Side-chain substitutions in a minibinder against pyridoxamine 5'-phosphate oxidase

The target, pyridoxamine 5'-phosphate oxidase from Micromonosporaceae: MQNLARMAGFFAAHGMWSISDEGGPITPLFGYETADGRRGAIRFADEDLRVAVERGKEALDTNADGADRAVLIFDGYAHLASGRMDALIIEGVEYGPSPRRFQMAVPYRPEPFTVFRPKFLKADRVGADEWPALGDAFYAGVDSHEQAGPIWNAHLDQSI

The starting minibinder, 73 residues long: GYEDLLQAFEKELAKILPPGTKAKVFEDQEGDPVFIVPKTNDVSEDMKARLDAIQALYVKFVAKVEAYRAANQ

Computed backbone of the complex, before any changes:
């Protein structure tokens, strides 16, 4: 799960970089990592965003390239008690004989560009004591993106 | 209890979501409910009004959950 969270951080940062430059919604971004450690990325550039997201979810389910893990990053709304926010939605799978899924939402504001604290929503067979390590891995992934990491960190709002 | 509140929320939500739209209530790492709706190409005033209605409905749902939990402490 930590490798999945780290990869999610890298690709979420890439998505936030796109938003900081041109606003949202992003073209859905699918990232994967094979057993030999190679990473690939696919953008689902369908004109209909709903179709693009569904293709991304099919790619997660199918694992046609036999990857060890994959993430789908897409744009959405997070409805919170404090209000509706724009958010990057992250869906990920650690493949194997018993696949493990996780989900996150990262609230943001497009103008002025702001990234808020991530919401960790669900992870298969992850105990409460494992959440800090997944959080650390996610942020290590963000920081590993040489271009996007500094942008994320410069626009972080932790007041909430 | 909680399942009754969730079921009532989902029933009202179905009246304002586009057909075939699936939305799910999650709990974050702090146990707070979070409701996710994917973005689409529809940026019309009608869609903005639907999103505002969803938020208003969600706030009412959260208030009922808080009242239920307080009453059952």
């Amino acid at each position: 799960m930590q490798n999945l969270a780290r990869m999610a951080g890298f690709f979420a940062a890439h998505g936030m970089w796109s938003i900081s430059d041109e606003g949202g919604p992003i073209t859905p971004l699918f990232g994967y990592e094979t057993a030999d450690g190679r990473r690939g990325a696919i953008r689902f550039a369908d004109e209909d965003l709903r179709v693009a997201v569904e293709r991304g979810k099919e790619a997660l389910d199918t694992n046609a390239d036999g990857a060890d893990r994959a993430v789908l990053i897409f744009d959405g709304y997070a409805h919170l008690a404090s209000g509706r926010m724009d958010a990057l939605i992250i869906e990920g799978v650690e493949y194997g004989p018993s696949p493990r899924r996780f989900q996150m939402a990262v609230p943001y504001r497009p103008e002025p560009f702001t990234v808020f604290r991530p919401k960790f929503l669900k992870a298969d067979r992850v105990g409460a004591d494992e959440w800090p390590a997944l959080g650390d891995a996610f942020y290590a992934g963000v920081d590993s993106h040489e271009q996007a990491g500094p942008i994320w960190n410069a626009h972080l709002d932790q007041s909430i | 209890g909680y399942e009754d509140l969730l079921q009532a929320f989902e029933k009202e939500l179905a009246k304002i979501l586009p057909p075939g739209t699936k939305a799910k209530v999650f709990e974050d790492q702090e146990g707070d409910p979070v409701f996710i709706v994917p973005k689409t190409n529809d940026v019309s005033e009608d869609m903005k009004a639907r999103l505002d209605a969803i938020q208003a409905l969600y706030v009412k749902f959260v208030a009922k959950v808080e009242a239920y939990r307080a009453a059952n402490q």

The site centered on the target strand running from F74 to L80, which paired with the binder's second strand. The following binder loop reached target L49, D75 and D86, the second helix lay over target H79 and R84, and the first strand sat by target K119 and L121. All structures and binding effects here were computed, and none was measured. Each trial started from the baseline, meaning the best design up to that point.

Trial 1 was Q29T, in the loop after the binder's first strand, where glutamine lay against target F120 and hydrogen-bonded to its backbone. In the prediction, the variant seemed to bind about as strongly as the baseline, so Q29 stayed. Threonine touched target W131 instead, and binder K22 gained a salt bridge to target E54, perhaps offsetting the lost bonds.

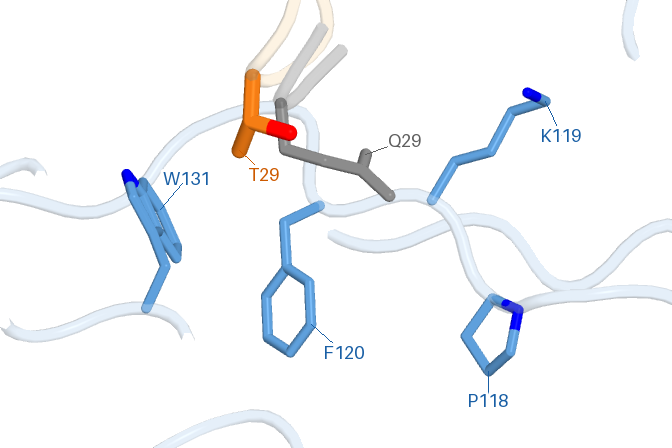
Q29T, with the old side chain in gray, the new one in orange, and target P118, K119, F120 and W131 in blue. Throughout, dashed lines are the polar contacts of just the one model drawn; the text follows the consensus of the predictions, so the two can differ.

Trial 2, P38Q, replaced a second-strand proline that rested on target F74. For predicted binding, it was beneficial, and it entered the baseline. Glutamine kept that contact and reached target V53, while binder Y58 gained a hydrogen bond to the backbone of target A81. Longer reach may have helped, as may removing a proline from a strand.

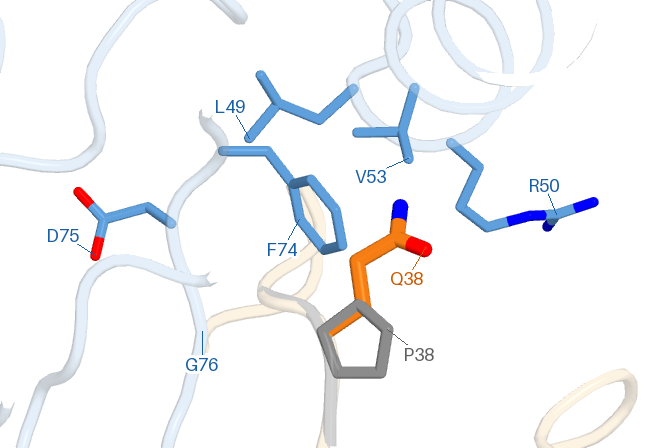
P38Q, shown with target V53, F74 and their neighbors.

Trial 3 made V37A in the same strand, where valine formed a backbone hydrogen bond with target Y77. The bottom line was poorer predicted binding, and valine was kept. The backbone bond survived, though binder Y58 lost its bond to target A81. Alanine favors strands less than valine does, so it may have supported the pairing less well.

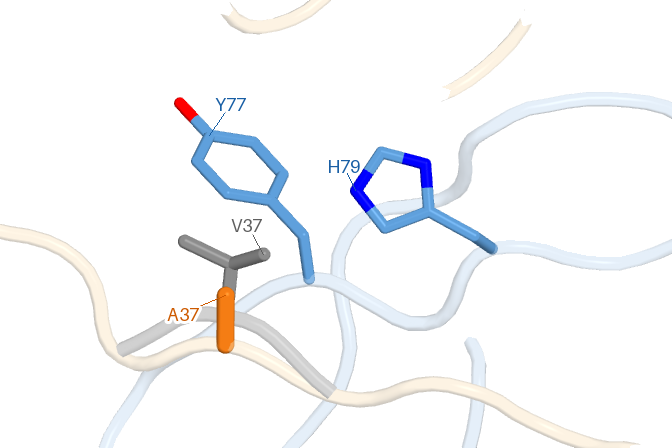
V37A beside target Y77 and H79.

Trial 4 was Q55E, in the second helix. Glutamine hydrogen-bonded to target H79 and the backbone of L80 and R84, and lay against G83 and R84. Computed affinity stayed about level with the baseline, which kept Q55. Glutamate traded those contacts for a salt bridge to target R84, a plausible compensation, while other contacts nearby rearranged.

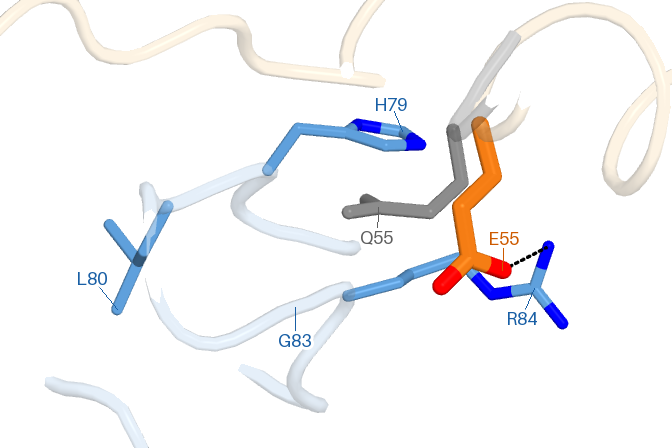
Q55E among target H79, L80, G83 and R84.

Trial 5, E27Q, changed a first-strand glutamate that only grazed target F120 and L121. Relative to the baseline, the modelled variant probably bound about the same, and it was set aside. Glutamine was equally peripheral, suggesting that the charge here mattered little.

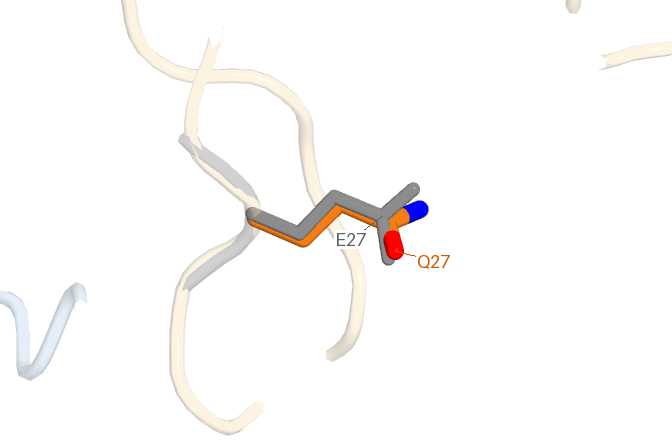
E27Q, with no target residue near enough to be drawn.

Trial 6 put N41D in the loop after the second strand. Asparagine touched target L49 and hydrogen-bonded to the backbone of E47 and L49. The variant seemed, by calculation, to bind about as well as the baseline, so N41 remained. Aspartate held the L49 bond but lost the E47 bond and sat near the like charge of target D48. Its similar shape may explain why this was tolerated.

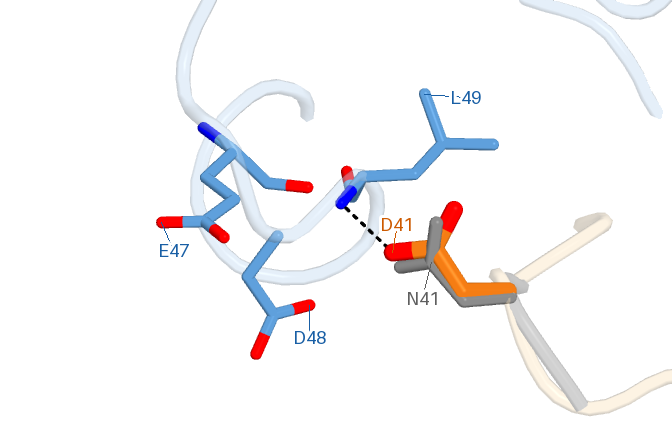
N41D next to target E47, D48 and L49.

Trial 7 was Y58T, in the second helix, where tyrosine contacted target H79, L80 and A81 and bonded to the A81 backbone. The substitution benefited predicted binding and was carried forward with P38Q. Threonine touched only target H79, but binder V62 now met target A81. The smaller side chain may have let the helix settle against the target.

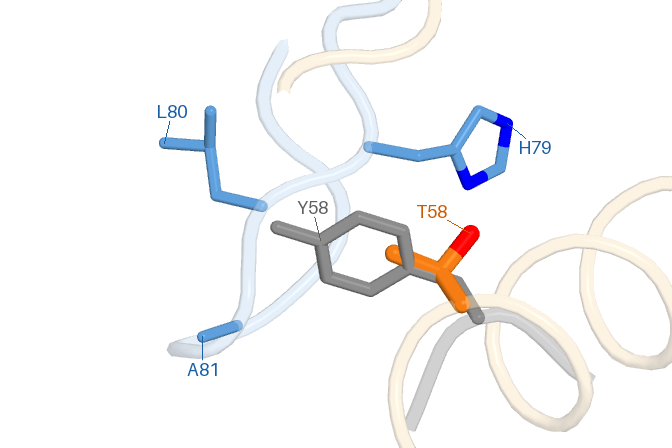
Y58T with target H79, L80 and A81.

Trial 8, I54V, shortened a second-helix isoleucine that leaned on target H79. The upshot was weaker predicted binding, so isoleucine stayed. Valine still touched H79, and the contacts alone did not explain the loss. With one carbon fewer, it may have fitted less snugly.

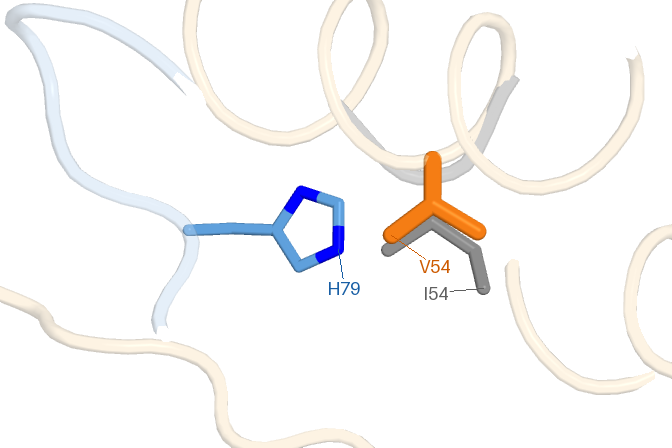
I54V beside target H79.

Trial 9 was K39E. This loop lysine lay among target P25, G76 and Y77, formed salt bridges with D75 and D86, and hydrogen-bonded to Y108 and the D75 backbone. Expected affinity fell relative to the baseline, and lysine was retained. Glutamate kept the backbone bond and gained a bond to target Y77, but lost the salt bridges and the Y108 bond. Placing a negative charge beside target D86 likely added repulsion.

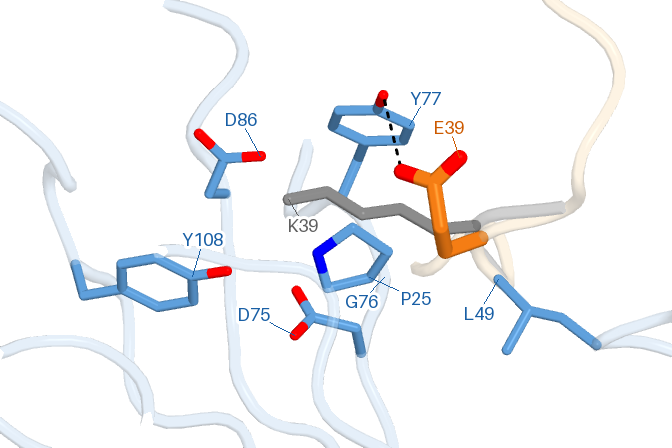
K39E amid target residues including D75, Y77, D86 and Y108.

Trial 10, Q55Y, returned to the helix glutamine that bonded to target H79, L80 and R84. Against the baseline, the variant was predicted to bind far worse, and it was dropped. Tyrosine touched only target G83, and binder D28 lost its salt bridge to target K119. Unlike glutamate, the bulky ring apparently offered nothing to replace the hydrogen bonds.

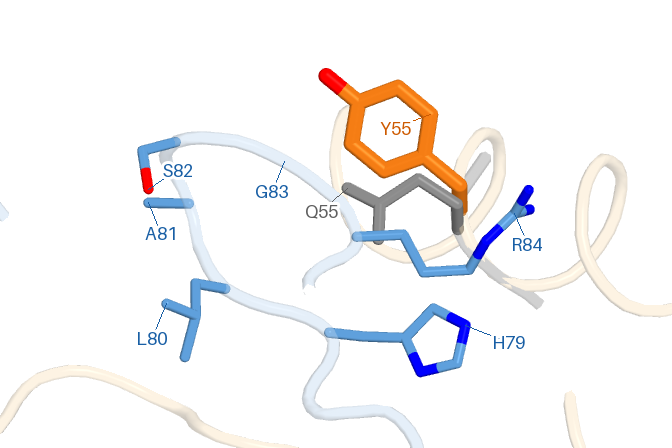
Q55Y along the target stretch from H79 to R84.

Trial 11 made D28E in the first strand, where aspartate sat against target K119 in a salt bridge. The modelled variant appeared to bind far less strongly than the baseline, so D28 stayed. Glutamate merely brushed target K119, F120 and L121, and binder Q29 lost hydrogen bonds to the backbone of target P118 and F120. Since the charge was unchanged, the extra length was the likely problem.

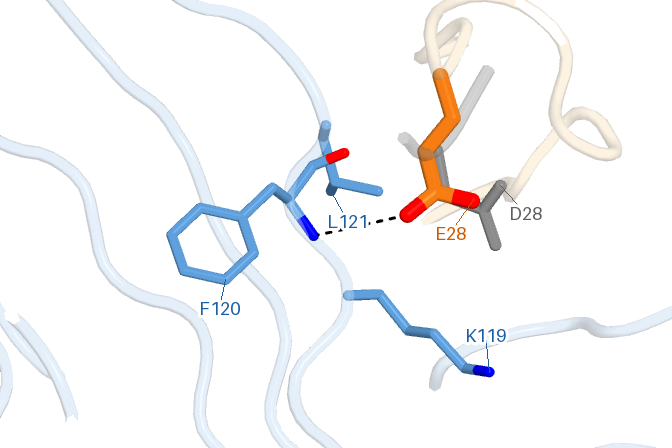
D28E near target K119, F120 and L121.

Trial 12, D28L, swapped the same partner of target K119 for a hydrophobic residue. For computed binding, this was very harmful, and it was not kept. Leucine touched K119 without a salt bridge, and binder Q29 again lost its bonds to target P118 and F120. New contacts elsewhere, including binder F26 with target K122, evidently did not compensate.

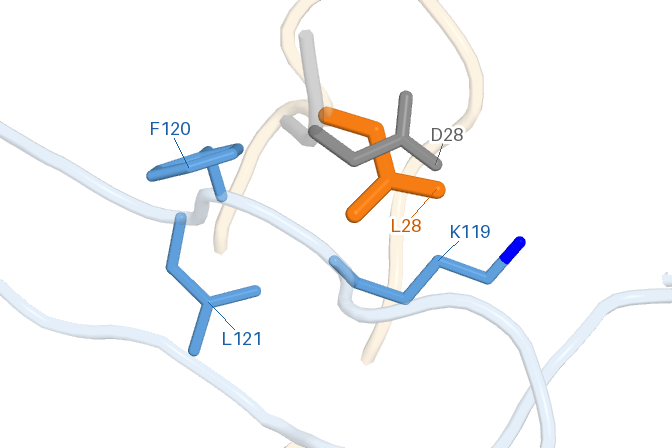
D28L with target K119, F120 and L121.

Trial 13 was N41Y, at the loop asparagine that bonded to the backbone of target E47 and L49. The net result was poorer predicted binding, leaving the baseline unchanged. Tyrosine rested on target P25, E47 and L49 without those bonds. Binder Q38 also lost target V53 and F74, and binder K39 lost its backbone bond to target D75, suggesting that the ring displaced the adjoining segment.

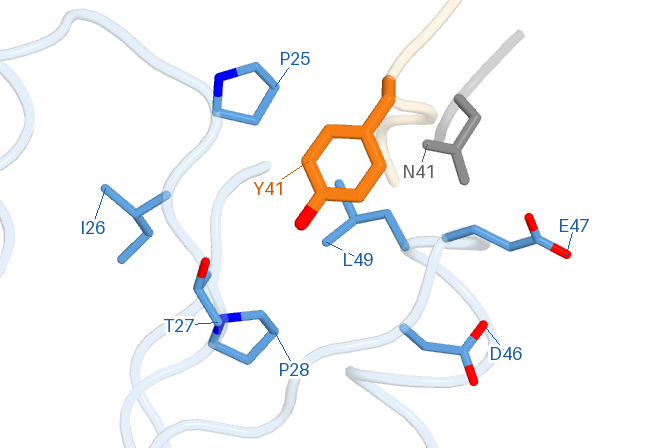
N41Y among target residues including P25, E47 and L49.

Trial 14, V62Y, enlarged the second-helix valine that touched target A81. Predicted affinity dropped below the baseline's, and valine remained. Tyrosine contacted target L80 and A81 and bonded to the H79 backbone, but binder D28 lost its salt bridge to target K119. The added bulk may have shifted the binder at the expense of contacts elsewhere.

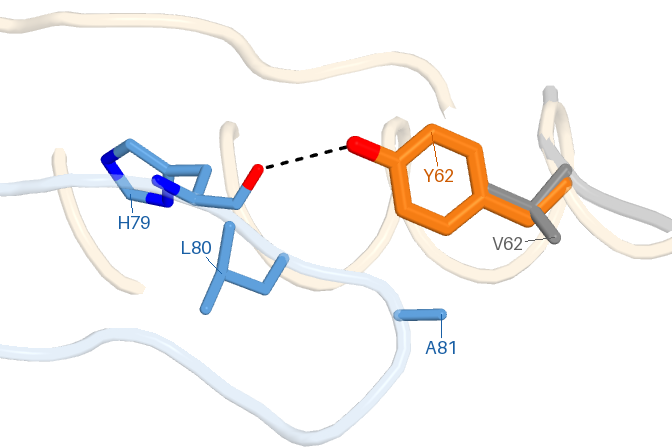
V62Y beside target H79, L80 and A81.

Trial 15 was I36W, in the second strand, where isoleucine nestled against target A78, I89 and L121. Going by the prediction, the variant probably bound about as well as the baseline, which kept I36. Tryptophan retained target I89 and exchanged the others for F74 and Q103, hydrogen-bonding to the latter. The patch apparently had room for a large ring but did not reward it.

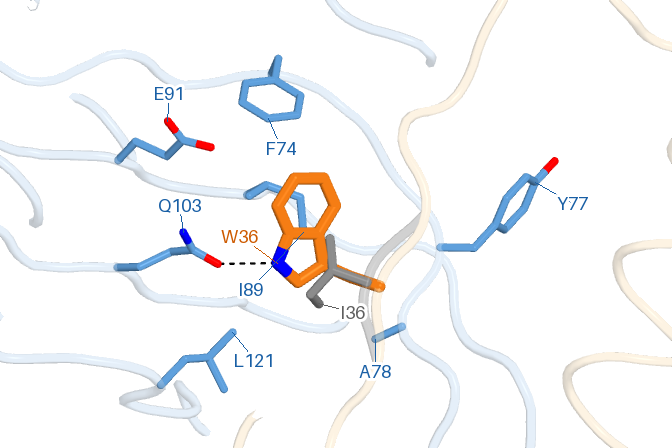
I36W among target residues including F74, A78, I89, Q103 and L121.

Trial 16, D28Y, put an aromatic ring in place of the aspartate paired with target K119. In the model, the variant seemed to bind much more weakly than the baseline, and it was discarded. Tyrosine touched K119 with no salt bridge, and binder Q29 lost bonds to the backbone of target P118 and F120. Every D28 replacement shared those losses, so aspartate may also have positioned the adjacent loop.

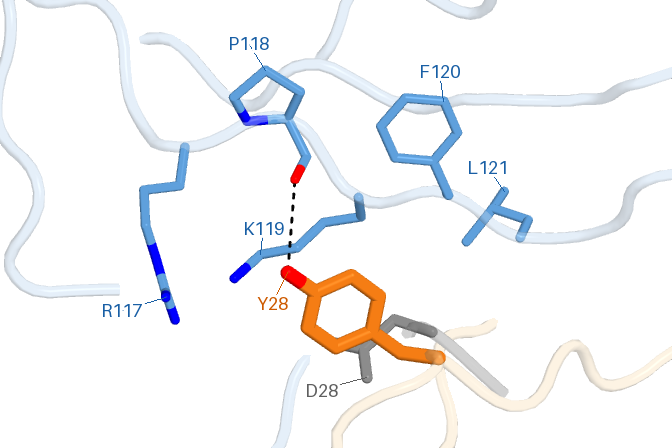
D28Y alongside target R117 through L121.

Trial 17 was N41I, again at the asparagine that hydrogen-bonded to target E47 and L49. It was strongly detrimental to predicted binding, and N41 stayed. Isoleucine made only glancing contact with either residue. Taken with the aspartate and tyrosine variants, this suggested a need for a small polar side chain able to bond to the target backbone.

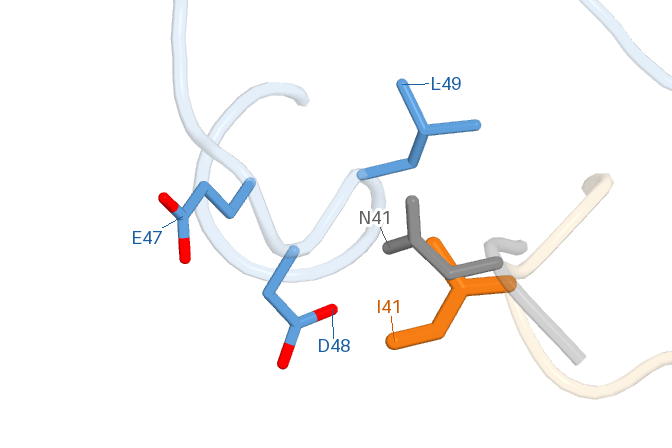
N41I near target E47, D48 and L49.

Trial 18, F35L, changed a second-strand phenylalanine that lay against target H79 and shared a backbone hydrogen bond with it. The bottom line was improved predicted binding, and L35 joined the baseline. Leucine made the same contacts, so they did not explain the gain. A smaller, more flexible side chain may simply have fitted better.

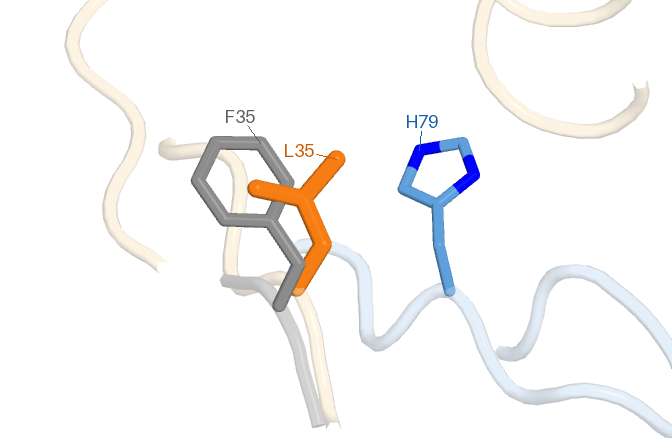
F35L beside target H79.

The best design overall was F35L/P38Q/Y58T, predicted to bind far better than the start, with a confidently modelled interface.

Its sequence: GYEDLLQAFEKELAKILPPGTKAKVFEDQEGDPVLIVQKTNDVSEDMKARLDAIQALTVKFVAKVEAYRAANQ

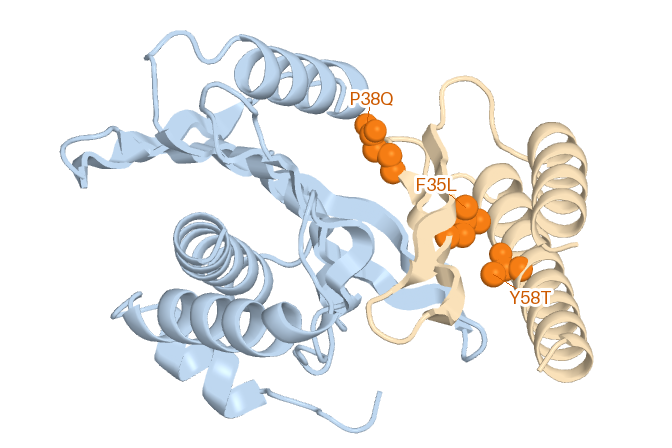
The whole final complex, with the target in pale blue, the binder in pale orange and the F35L/P38Q/Y58T side chains as orange spheres.

Overall, the predictions favored a binder strand paired with the target backbone at Y77 and H79. Along that strand they preferred leucine to phenylalanine at 35, valine to alanine at 37 and glutamine to proline at 38, while 36 accepted isoleucine or tryptophan. On the binder helix covering target H79 to R84, they favored moderately sized side chains, namely I54, T58 and V62, with glutamine or glutamate at 55. Tyrosine fared worse at 55, 58 and 62, even where it touched more of the target, but trimming I54 was also unfavorable.

Around that core, the predictions favored closely matched polar residues on the binder: aspartate at 28 by target K119, lysine at 39 between target D75 and D86, and asparagine or aspartate at 41 against the backbone of target L49. The final model kept D28 against K119 without the salt bridge, another hint that its size counted as well as its charge. The changes to avoid most, by these predictions, were larger side chains at 28, isoleucine at 41 and tyrosine at 55, with charge reversal at 39 and tyrosine at 41 also unfavorable.